A tryptophan on a loop of the target, a phosphopantetheine-binding protein, was the most distinctive residue of the site, which also took in the neighbouring helices. The binder was an antibody Fv, with VH and VL each numbered sequentially. All structures and changes in binding described here were predicted, and none was measured.

Target sequence: MNSPWDPRFEALMRAALRLLEPDEPLLPDLPTTDYGLDSLAMVELLLGIEETYGIWIPDDVVEPGLFATPEMLWNTVAELCGSDSSSMT

Starting design: VH: EVQLVQSGAEVKKPGASVKVSCKASGYTFTKHYHHWVRQAPGQGLEWIGGIYPGSGVTKYRQKFQGRVTMTADTSTSTVYMELSSLRSEDTAVYYCARRSSYGSGGYISTVLDVWGQGTLVTVSS VL: DVQVTQSPSSLSASVGDRVTITCRSSQSSPFVDSDSLLSWYLHKPGKAPQLLIYEASTRASGVPDRFSGSGSGTDFTLTISSLQPEDFATYYCMQLWSGIPTFGQGTKVEIK

Structure prediction before any mutation:
């Protein structure tokens, strides 16, 4: 658990952040709207998350700040996956 | 002990409704998706729908849309499934199951690891 | 809609036999390693389904090492290397795409 998130989440975020360069670090507090995260990219990102983690994201969780930074989105995804079960050892 | 305990068998007439309960213990109920799966006689396992008790949000298989309602009571850690307009084809054993995340090497794998004992629902005239 | 197809639908075997069951998914995704979504379950009459294999190849806790899983992408296999009397049951593969569990139709393993 040396990374702040699952490597597949990194791949999903980079696909959605079209203005983030390949060699540029995906910082946890990166302001996503400055890096090209628009409404279509948000929908595609949510779909990819649901497919990757085998969940559906409840609509009351999708609020304006959910996408503000990568760590805010990841913390929500990890919580929905039940992160305090066997995967957290 | 992590477990799911379901309500007892039901016998119903066509057109009636049935409500099956599934009480959770031994884990944080609101942090897990819960699913309902049934098996009719001679058939395989069939997903009906699921609920996330933390928000109450549900998802149902399309063939049950309009006939099924799933709810959760966080004060008793219990999920419910109500199936209405029953017909003989709804005769089955109904199971609840917990979604969990398993993983190693930084991956998160998704499973149905804890299952209730099943509830037989018989629909006959 | 994801479809998961198992083969065979049933088989007859003797204690000690090697048994192989296959599972094919109609779905793959550029976003997800489908192995992480695939699991195998054992189901005996009158009992709840029991998790055997997750992540396509990892045995769940307490599952004997005669059970093994393999495969990737859309094609997966469950193998029982030496069938025991307690292994006569129906086996299901399942994938959980976008939070929707999709089961194969099941493979009934019967005593010969």
């Amino acid at each position: 658990m040396n990374s702040p998130w699952d490597p597949r989440f990194e791949a999903l975020m980079r696909a959605a952040l079209r203005l983030l360069e390949p060699d540029e670090p995906l910082l946890p507090d990166l302001p996503t709207t400055d890096y090209g995260l628009d409404s279509l990219a948000m929908v595609e990102l949510l779909l990819g998350i649901e497919e990757t983690y085998g969940i559906w994201i409840p609509d009351d969780v999708v609020e304006p700040g959910l996408f503000a930074t990568p760590e805010m989105l990841w913390n929500t995804v990890a919580e929905l996956c039940g992160s305090d079960s066997s995967s957290m050892t | 002990e992590v477990q799911l305990v379901q309500s007892g068998a039901e016998v119903k007439k066509p057109g009636a409704s049935v409500k099956v309960s599934c009480k959770a213990s031994g884990y944080t109920f609101t942090k897990h998706y819960h699913h309902w799966v049934r098996q009719a006689p001679g058939q395989g396992l069939e997903w009906i729908g699921g609920i996330y008790p933390g928000s109450g949000v549900t998802k149902y298989r399309q063939k049950f849309q309009g006939r099924v309602t799933m709810t959760a009571d966080t004060s008793t850690s219990t999920v419910y499934m109500e199936l209405s307009s029953l017909r003989s084809e709804d005769t089955a054993v109904y199971y609840c199951a917990r979604r969990s995340s398993y993983g190693s090497g930084g991956y998160i794998s998704t499973v149905l690891d804890v299952w209730g004992q099943g509830t037989l629902v018989t629909v006959s005239s | 809609d994801v479809q998961v197809t198992q083969s065979p639908s049933s088989l007859s075997a003797s204690v000690g036999d090697r048994v192989t069951i296959t599972c094919r998914s109609s779905q793959s995704s550029p976003f997800v390693d489908s192995d992480s979504l695939l699991s195998w379950y054992l189901h005996k009459p009158g009992k709840a389904p029991q998790l055997l294999i997750y992540e396509a190849s990892t045995r769940a806790s307490g599952v004997p090492d005669r059970f093994s899983g393999s495969g990737s992408g859309t094609d997966f296999t469950l193998t029982i290397s030496s069938l025991q009397p307690e292994d006569f049951a129906t086996y299901y593969c399942m994938q959980l795409w976008s939070g929707i569990p999709t089961f194969g139709q099941g493979t009934k393993v019967e005593i010969k």

## VL Leu37

The first mutant changed VL leucine 37 to lysine in CDR-L1, where the leucine had grazed target Glu51, Thr52 and Gly54. The lysine form was predicted to grip the target far less tightly than the start, which remained the working design. No reliable pose emerged, so contacts could not explain the loss, although partly burying a charge may have been costly.

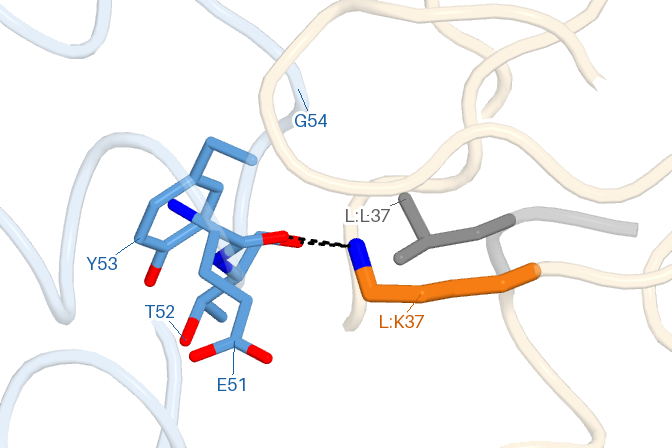
VL leucine 37 (gray) to lysine (orange), with target Glu51, Thr52, Tyr53 and Gly54 in blue. These views use one predicted model apiece and draw its polar contacts as dashes; a bond that most other predictions lack is treated as absent in the text.

## VL Ser98

Mutating VL serine 98 to threonine altered a CDR-L3 residue that rested against target Glu50. Predicted binding held roughly steady, and serine was kept. The threonine lay against Glu50 and Glu51 and formed a backbone-to-backbone hydrogen bond with Glu50. Its extra methyl group was apparently accommodated without benefit.

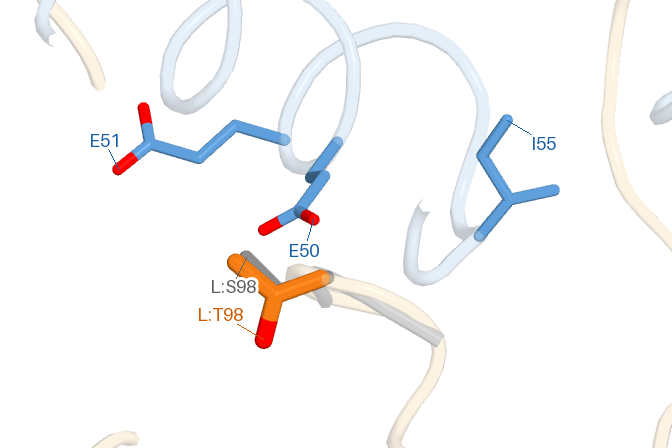
VL serine 98 to threonine, with target Glu50, Glu51 and Ile55.

## VH Tyr33

This mutant changed VH tyrosine 33 to threonine in CDR-H1. The tyrosine had packed against target Ile55, Trp56 and Leu80 and hydrogen-bonded to the Trp56 backbone. Computed binding came out weaker than for the working design, so tyrosine stayed. The mutant could not be placed with confidence, but threonine was probably too short to span this hydrophobic patch.

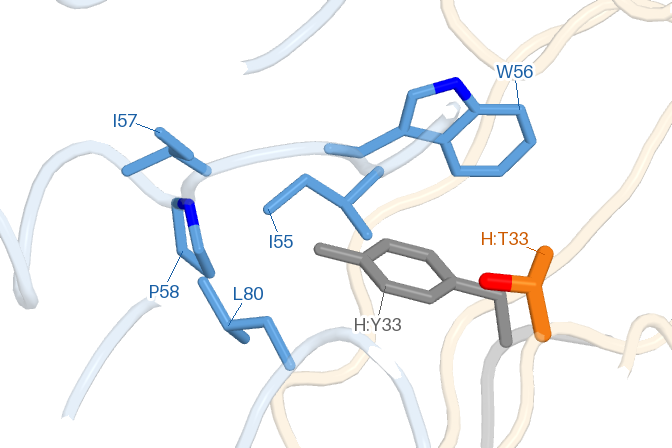
VH tyrosine 33 to threonine, with target Ile55, Trp56 and Leu80.

## VH Val57

In CDR-H2, mutating VH valine 57 to glycine removed a side chain that sat against target Pro58. The complex was predicted to form far more readily, and this mutant became the working design. Glycine only brushed target Trp56 and Pro58, while VH Ile108 gained packing against target Arg8. Less bulk or greater backbone freedom may have let the loop settle more comfortably.

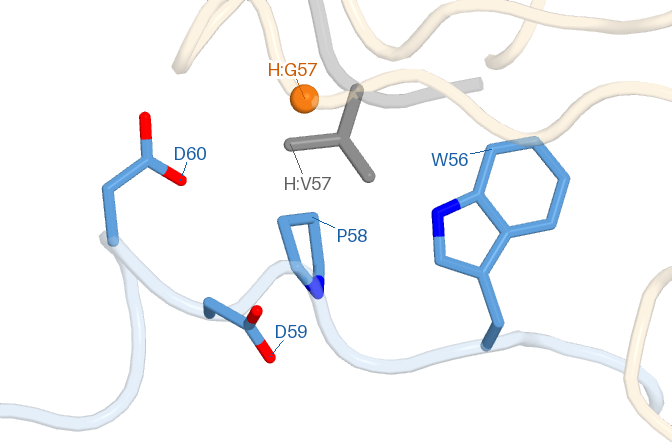
VH valine 57 to glycine, with target Trp56, Pro58, Asp59 and Asp60.

## VH Ser55

The next mutation, VH serine 55 to aspartate, replaced a CDR-H2 residue that now hydrogen-bonded to target Asp60. The aspartate form was modelled as gripping far less tightly and was dropped. It contacted target Pro58 and Asp60, bringing two negative charges together, so repulsion had probably replaced a favorable hydrogen bond.

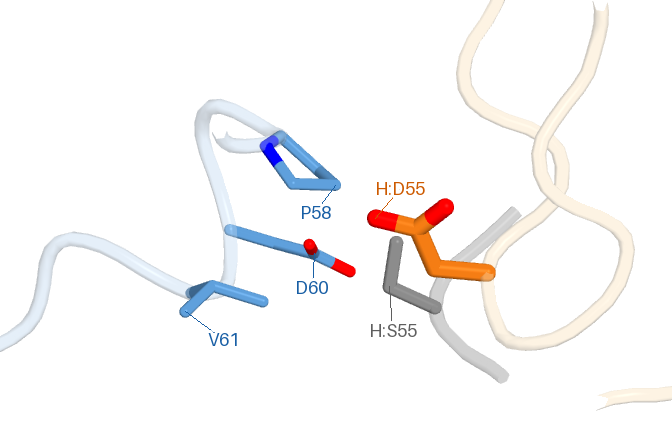
VH serine 55 to aspartate, with target Pro58, Asp60 and Val61.

## VL Gly99

In CDR-L3, this mutant changed VL glycine 99 to tryptophan. The glycine had shared a main-chain hydrogen bond with target Gly54. Predicted binding weakened, and glycine was retained. Tryptophan instead leaned on target Ile55 and Trp56, while VH His35 lost its packing with Trp56 and VL Ser98 with target Glu50. The large ring likely disturbed the close approach of the backbones.

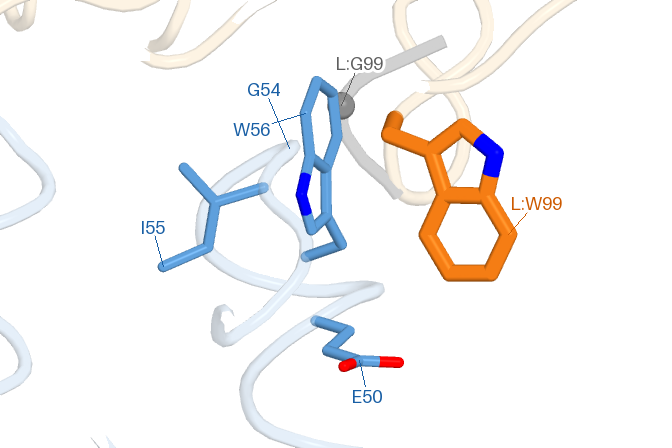
VL glycine 99 to tryptophan, with target Glu50, Gly54, Ile55 and Trp56.

## VL Ser98

Mutating VL serine 98 to tyrosine put a ring where serine had met target Glu50. Computed binding came out far weaker than for the working design, which was unchanged. Tyrosine contacted Glu50 and hydrogen-bonded to target Glu51, but other contacts shifted, and VL Phe31 lost its packing with target Leu12. The rigid ring may have pushed the binder into a poorer fit.

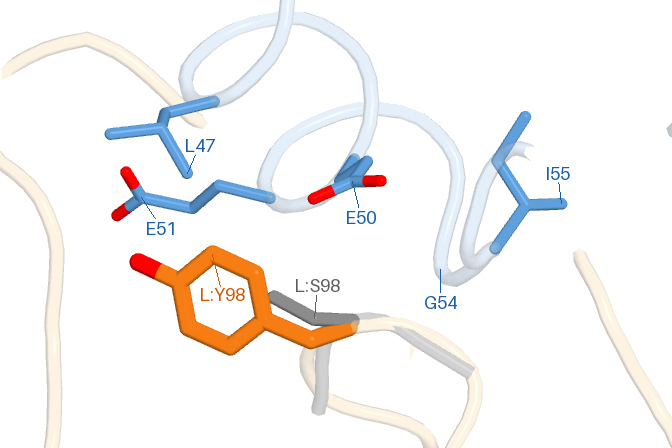
VL serine 98 to tyrosine, with target Leu47, Glu50 and Glu51.

## VH Arg99

This mutant changed VH arginine 99 to leucine in CDR-H3, where arginine had hydrogen-bonded to the backbone of target Tyr53, Gly54 and Cys81. The complex was expected to form more readily, and the mutation joined the working design. Leucine made only light contact with target Gly54 and Ile55, but VH Lys31 gained packing against target Glu79, and VH His32 against target Gly82 and Ser85. The arginine's hydrogen bonds may not have repaid the cost of shielding its charge from water.

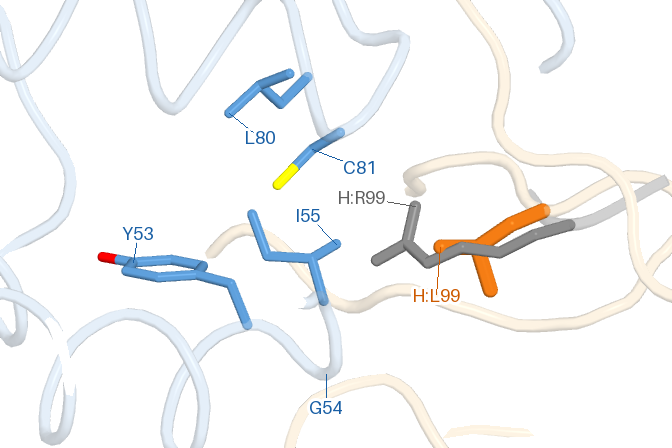
VH arginine 99 to leucine, with target Tyr53, Gly54, Ile55 and Cys81.

## VL Asp35

Mutating VL aspartate 35 to proline altered a CDR-L1 residue with no lasting target contact. The proline form was predicted to grip more tightly and became the working design. Proline had no steady contact either, though nearby VL Phe31 gained packing against target Arg8 and VH His32 lost it with target Ser85. The benefit was presumably indirect, perhaps from a stiffer loop or one less negative charge facing an acidic target.

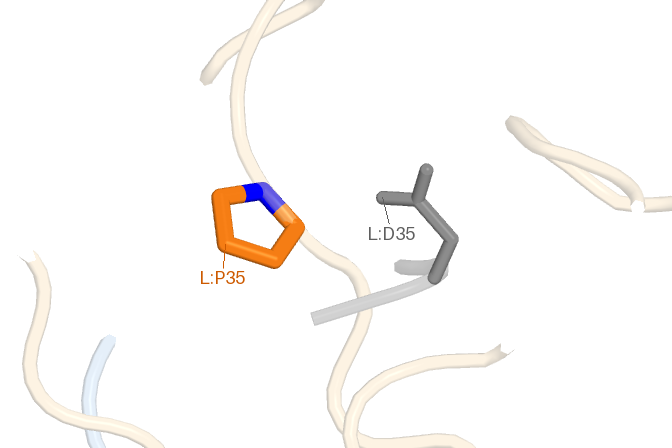
VL aspartate 35 to proline, with the old binder laid onto the new pose and no target residue close enough to draw.

## VL Ser98

Changing VL serine 98 to lysine placed a positive charge where serine had touched target Glu50. Modelled binding was essentially unchanged, and serine stayed. Lysine lay along target Glu50 and Glu51, forming a salt bridge with the latter. The cost of desolvating and ordering the long side chain may have offset that attraction.

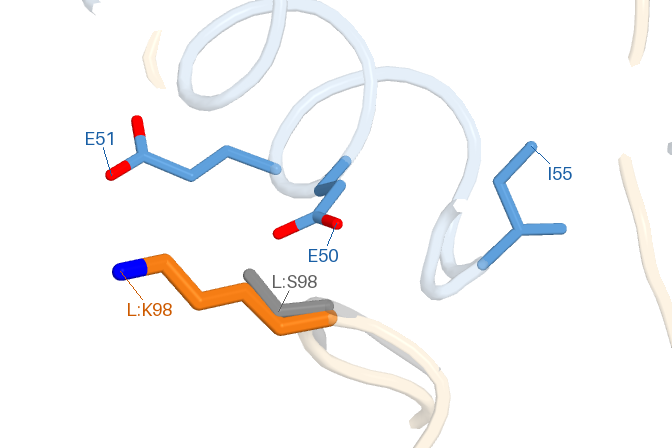
VL serine 98 to lysine, with target Glu50, Glu51 and Ile55.

## VH His32

In CDR-H1, mutating VH histidine 32 to leucine replaced a residue that rested on target Gly82. Predicted binding came out about equal to that of the working design, which kept histidine. Leucine skimmed target Cys81, Gly82 and Ser85, and VH Lys31 and Ser101 each lost a target interaction. This part of the interface seemed not to require histidine specifically.

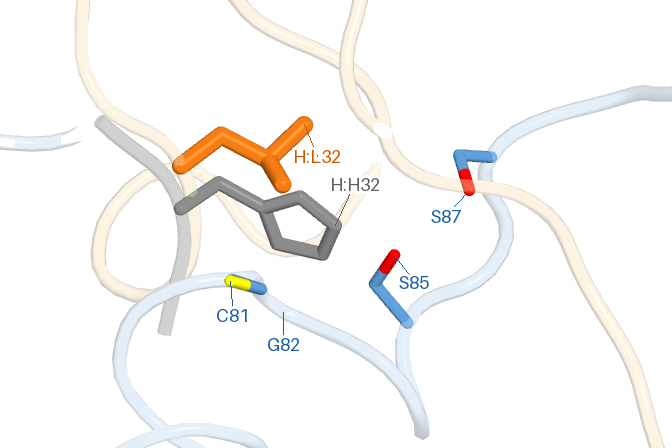
VH histidine 32 to leucine, with target Cys81, Gly82, Ser85 and Ser87.

## VH Thr110

This mutant changed VH threonine 110 to glutamine in CDR-H3. Threonine had hydrogen-bonded to the backbone of target Tyr53 and packed against target Cys81. The complex was predicted to form far less readily, and the mutation was dropped. Glutamine kept the packing but lost the hydrogen bond, and VH Ser101 lost its main-chain bond to Cys81. The longer side chain probably could not reproduce threonine's close geometry.

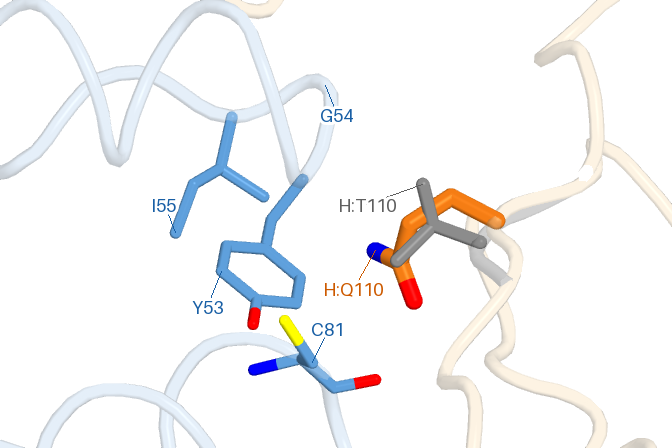
VH threonine 110 to glutamine, with target Tyr53, Gly54, Ile55 and Cys81.

## VH Gly57

Mutating VH glycine 57 to leucine added a side chain where glycine had lightly touched target Trp56 and Pro58. The leucine form was computed to grip less tightly, so glycine remained. Leucine pressed against target Pro58 and Asp59, while VH Ser55 lost its hydrogen bond to target Asp60. As with valine, bulk here appeared to keep CDR-H2 from its best position.

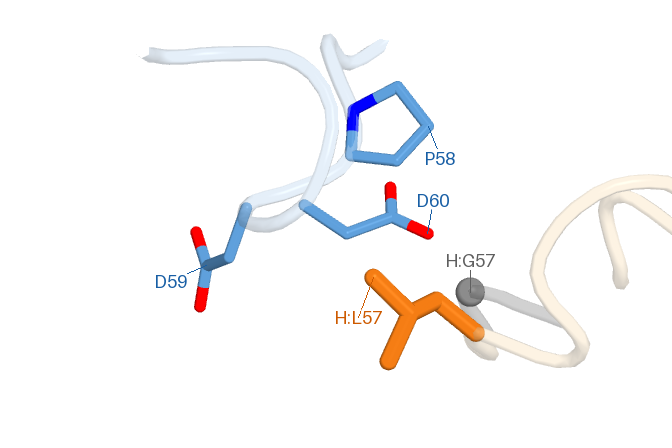
VH glycine 57 to leucine, with target Pro58, Asp59 and Asp60.

## VL Leu37

The mutation of VL leucine 37 to methionine replaced a side chain that by now packed against target Tyr53. Predicted binding held about steady, and leucine was kept. Methionine grazed target Thr52, Tyr53 and Gly54, and VL Gly99 lost its backbone bond to Gly54. Together with the lysine result, this suggested that the position tolerated another nonpolar residue but not a positive charge.

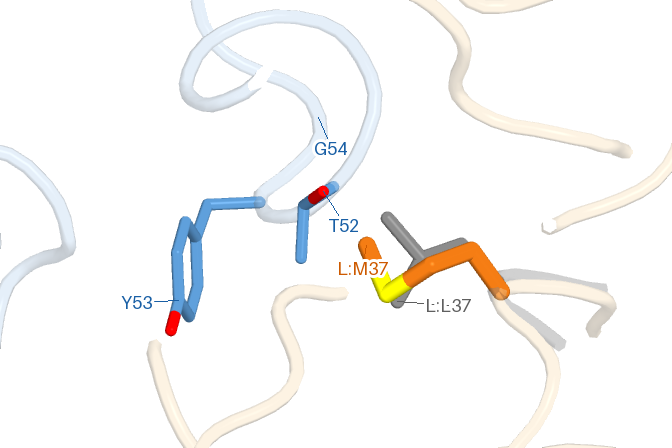
VL leucine 37 to methionine, with target Thr52, Tyr53 and Gly54.

## VL Ser98

This mutant changed VL serine 98 to arginine at the contact with target Glu50. Computed binding came out roughly level with the working design, which stood. Arginine packed against target Glu50 and Glu51 and formed a salt bridge with Glu50. As with lysine, charge pairing apparently brought no net gain.

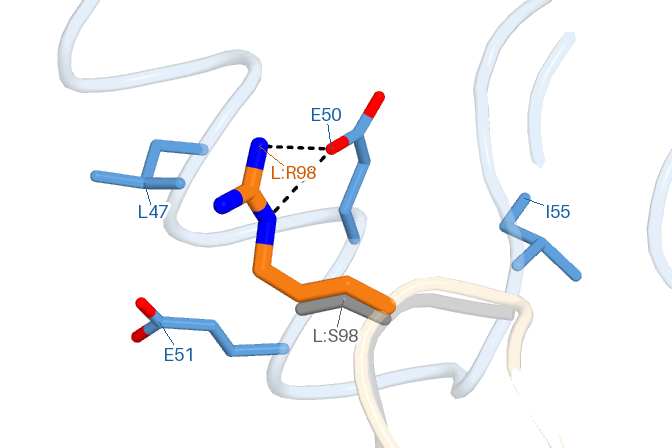
VL serine 98 to arginine, with target Leu47, Glu50, Glu51 and Ile55.

## VL Ser98

Mutating VL serine 98 to alanine removed the hydroxyl from the residue lying against target Glu50. The complex was predicted to form about as readily, and serine was retained. Alanine kept the packing and made a main-chain hydrogen bond with Glu50, suggesting that the hydroxyl contributed little.

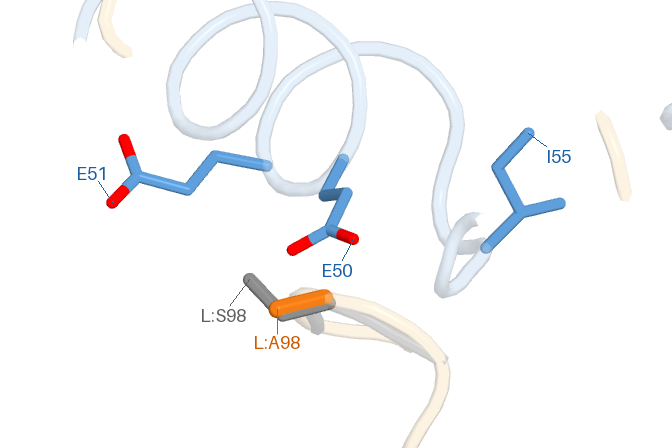
VL serine 98 to alanine, with target Glu50, Glu51 and Ile55.

## Final design and target preferences

The best design combined VH valine 57 to glycine, VH arginine 99 to leucine and VL aspartate 35 to proline. It was predicted to bind far better than the start, with a confidently modelled interface.

Final design: VH: EVQLVQSGAEVKKPGASVKVSCKASGYTFTKHYHHWVRQAPGQGLEWIGGIYPGSGGTKYRQKFQGRVTMTADTSTSTVYMELSSLRSEDTAVYYCARLSSYGSGGYISTVLDVWGQGTLVTVSS VL: DVQVTQSPSSLSASVGDRVTITCRSSQSSPFVDSPSLLSWYLHKPGKAPQLLIYEASTRASGVPDRFSGSGSGTDFTLTISSLQPEDFATYYCMQLWSGIPTFGQGTKVEIK

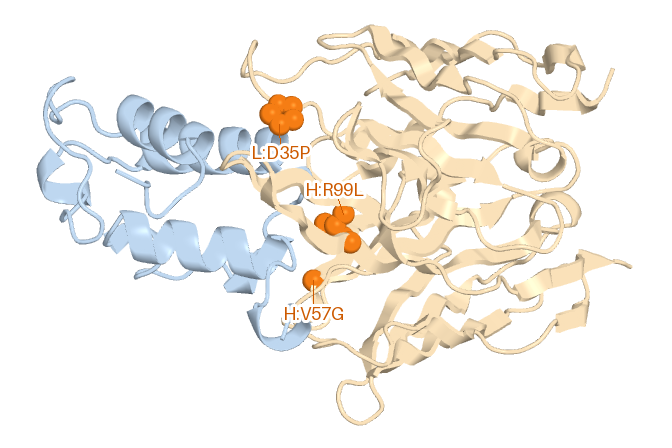
The final complex, with the target pale blue, the binder pale orange and the side chains that differ from the start as orange spheres.

The predictions favored an aromatic residue at VH 33, covering target Ile55, Trp56 and Leu80. In the final model, VH Tyr52 also met target Pro58 and Leu80, VH Ile108 met target Tyr53, Trp74 and Cys81, and VL Phe31 met target Arg8, Ala11, Leu12 and Thr52, although these three positions were never varied. Small residues were preferred for close hydrogen bonds: VH Ser55 to target Asp60, and VH Thr110 and VL Gly99 to the target backbone from Tyr53 to Ile55.

The predictions also favored glycine at VH 57, proline at VL 35 and nonpolar side chains at VH 99 and VL 37, while VL 98 accepted small or flexible residues. They disfavored positive charge at VH 99 and VL 37, negative charge at VH 55, added bulk at VH 57 and VH 110, and large rings at VL 98 and VL 99.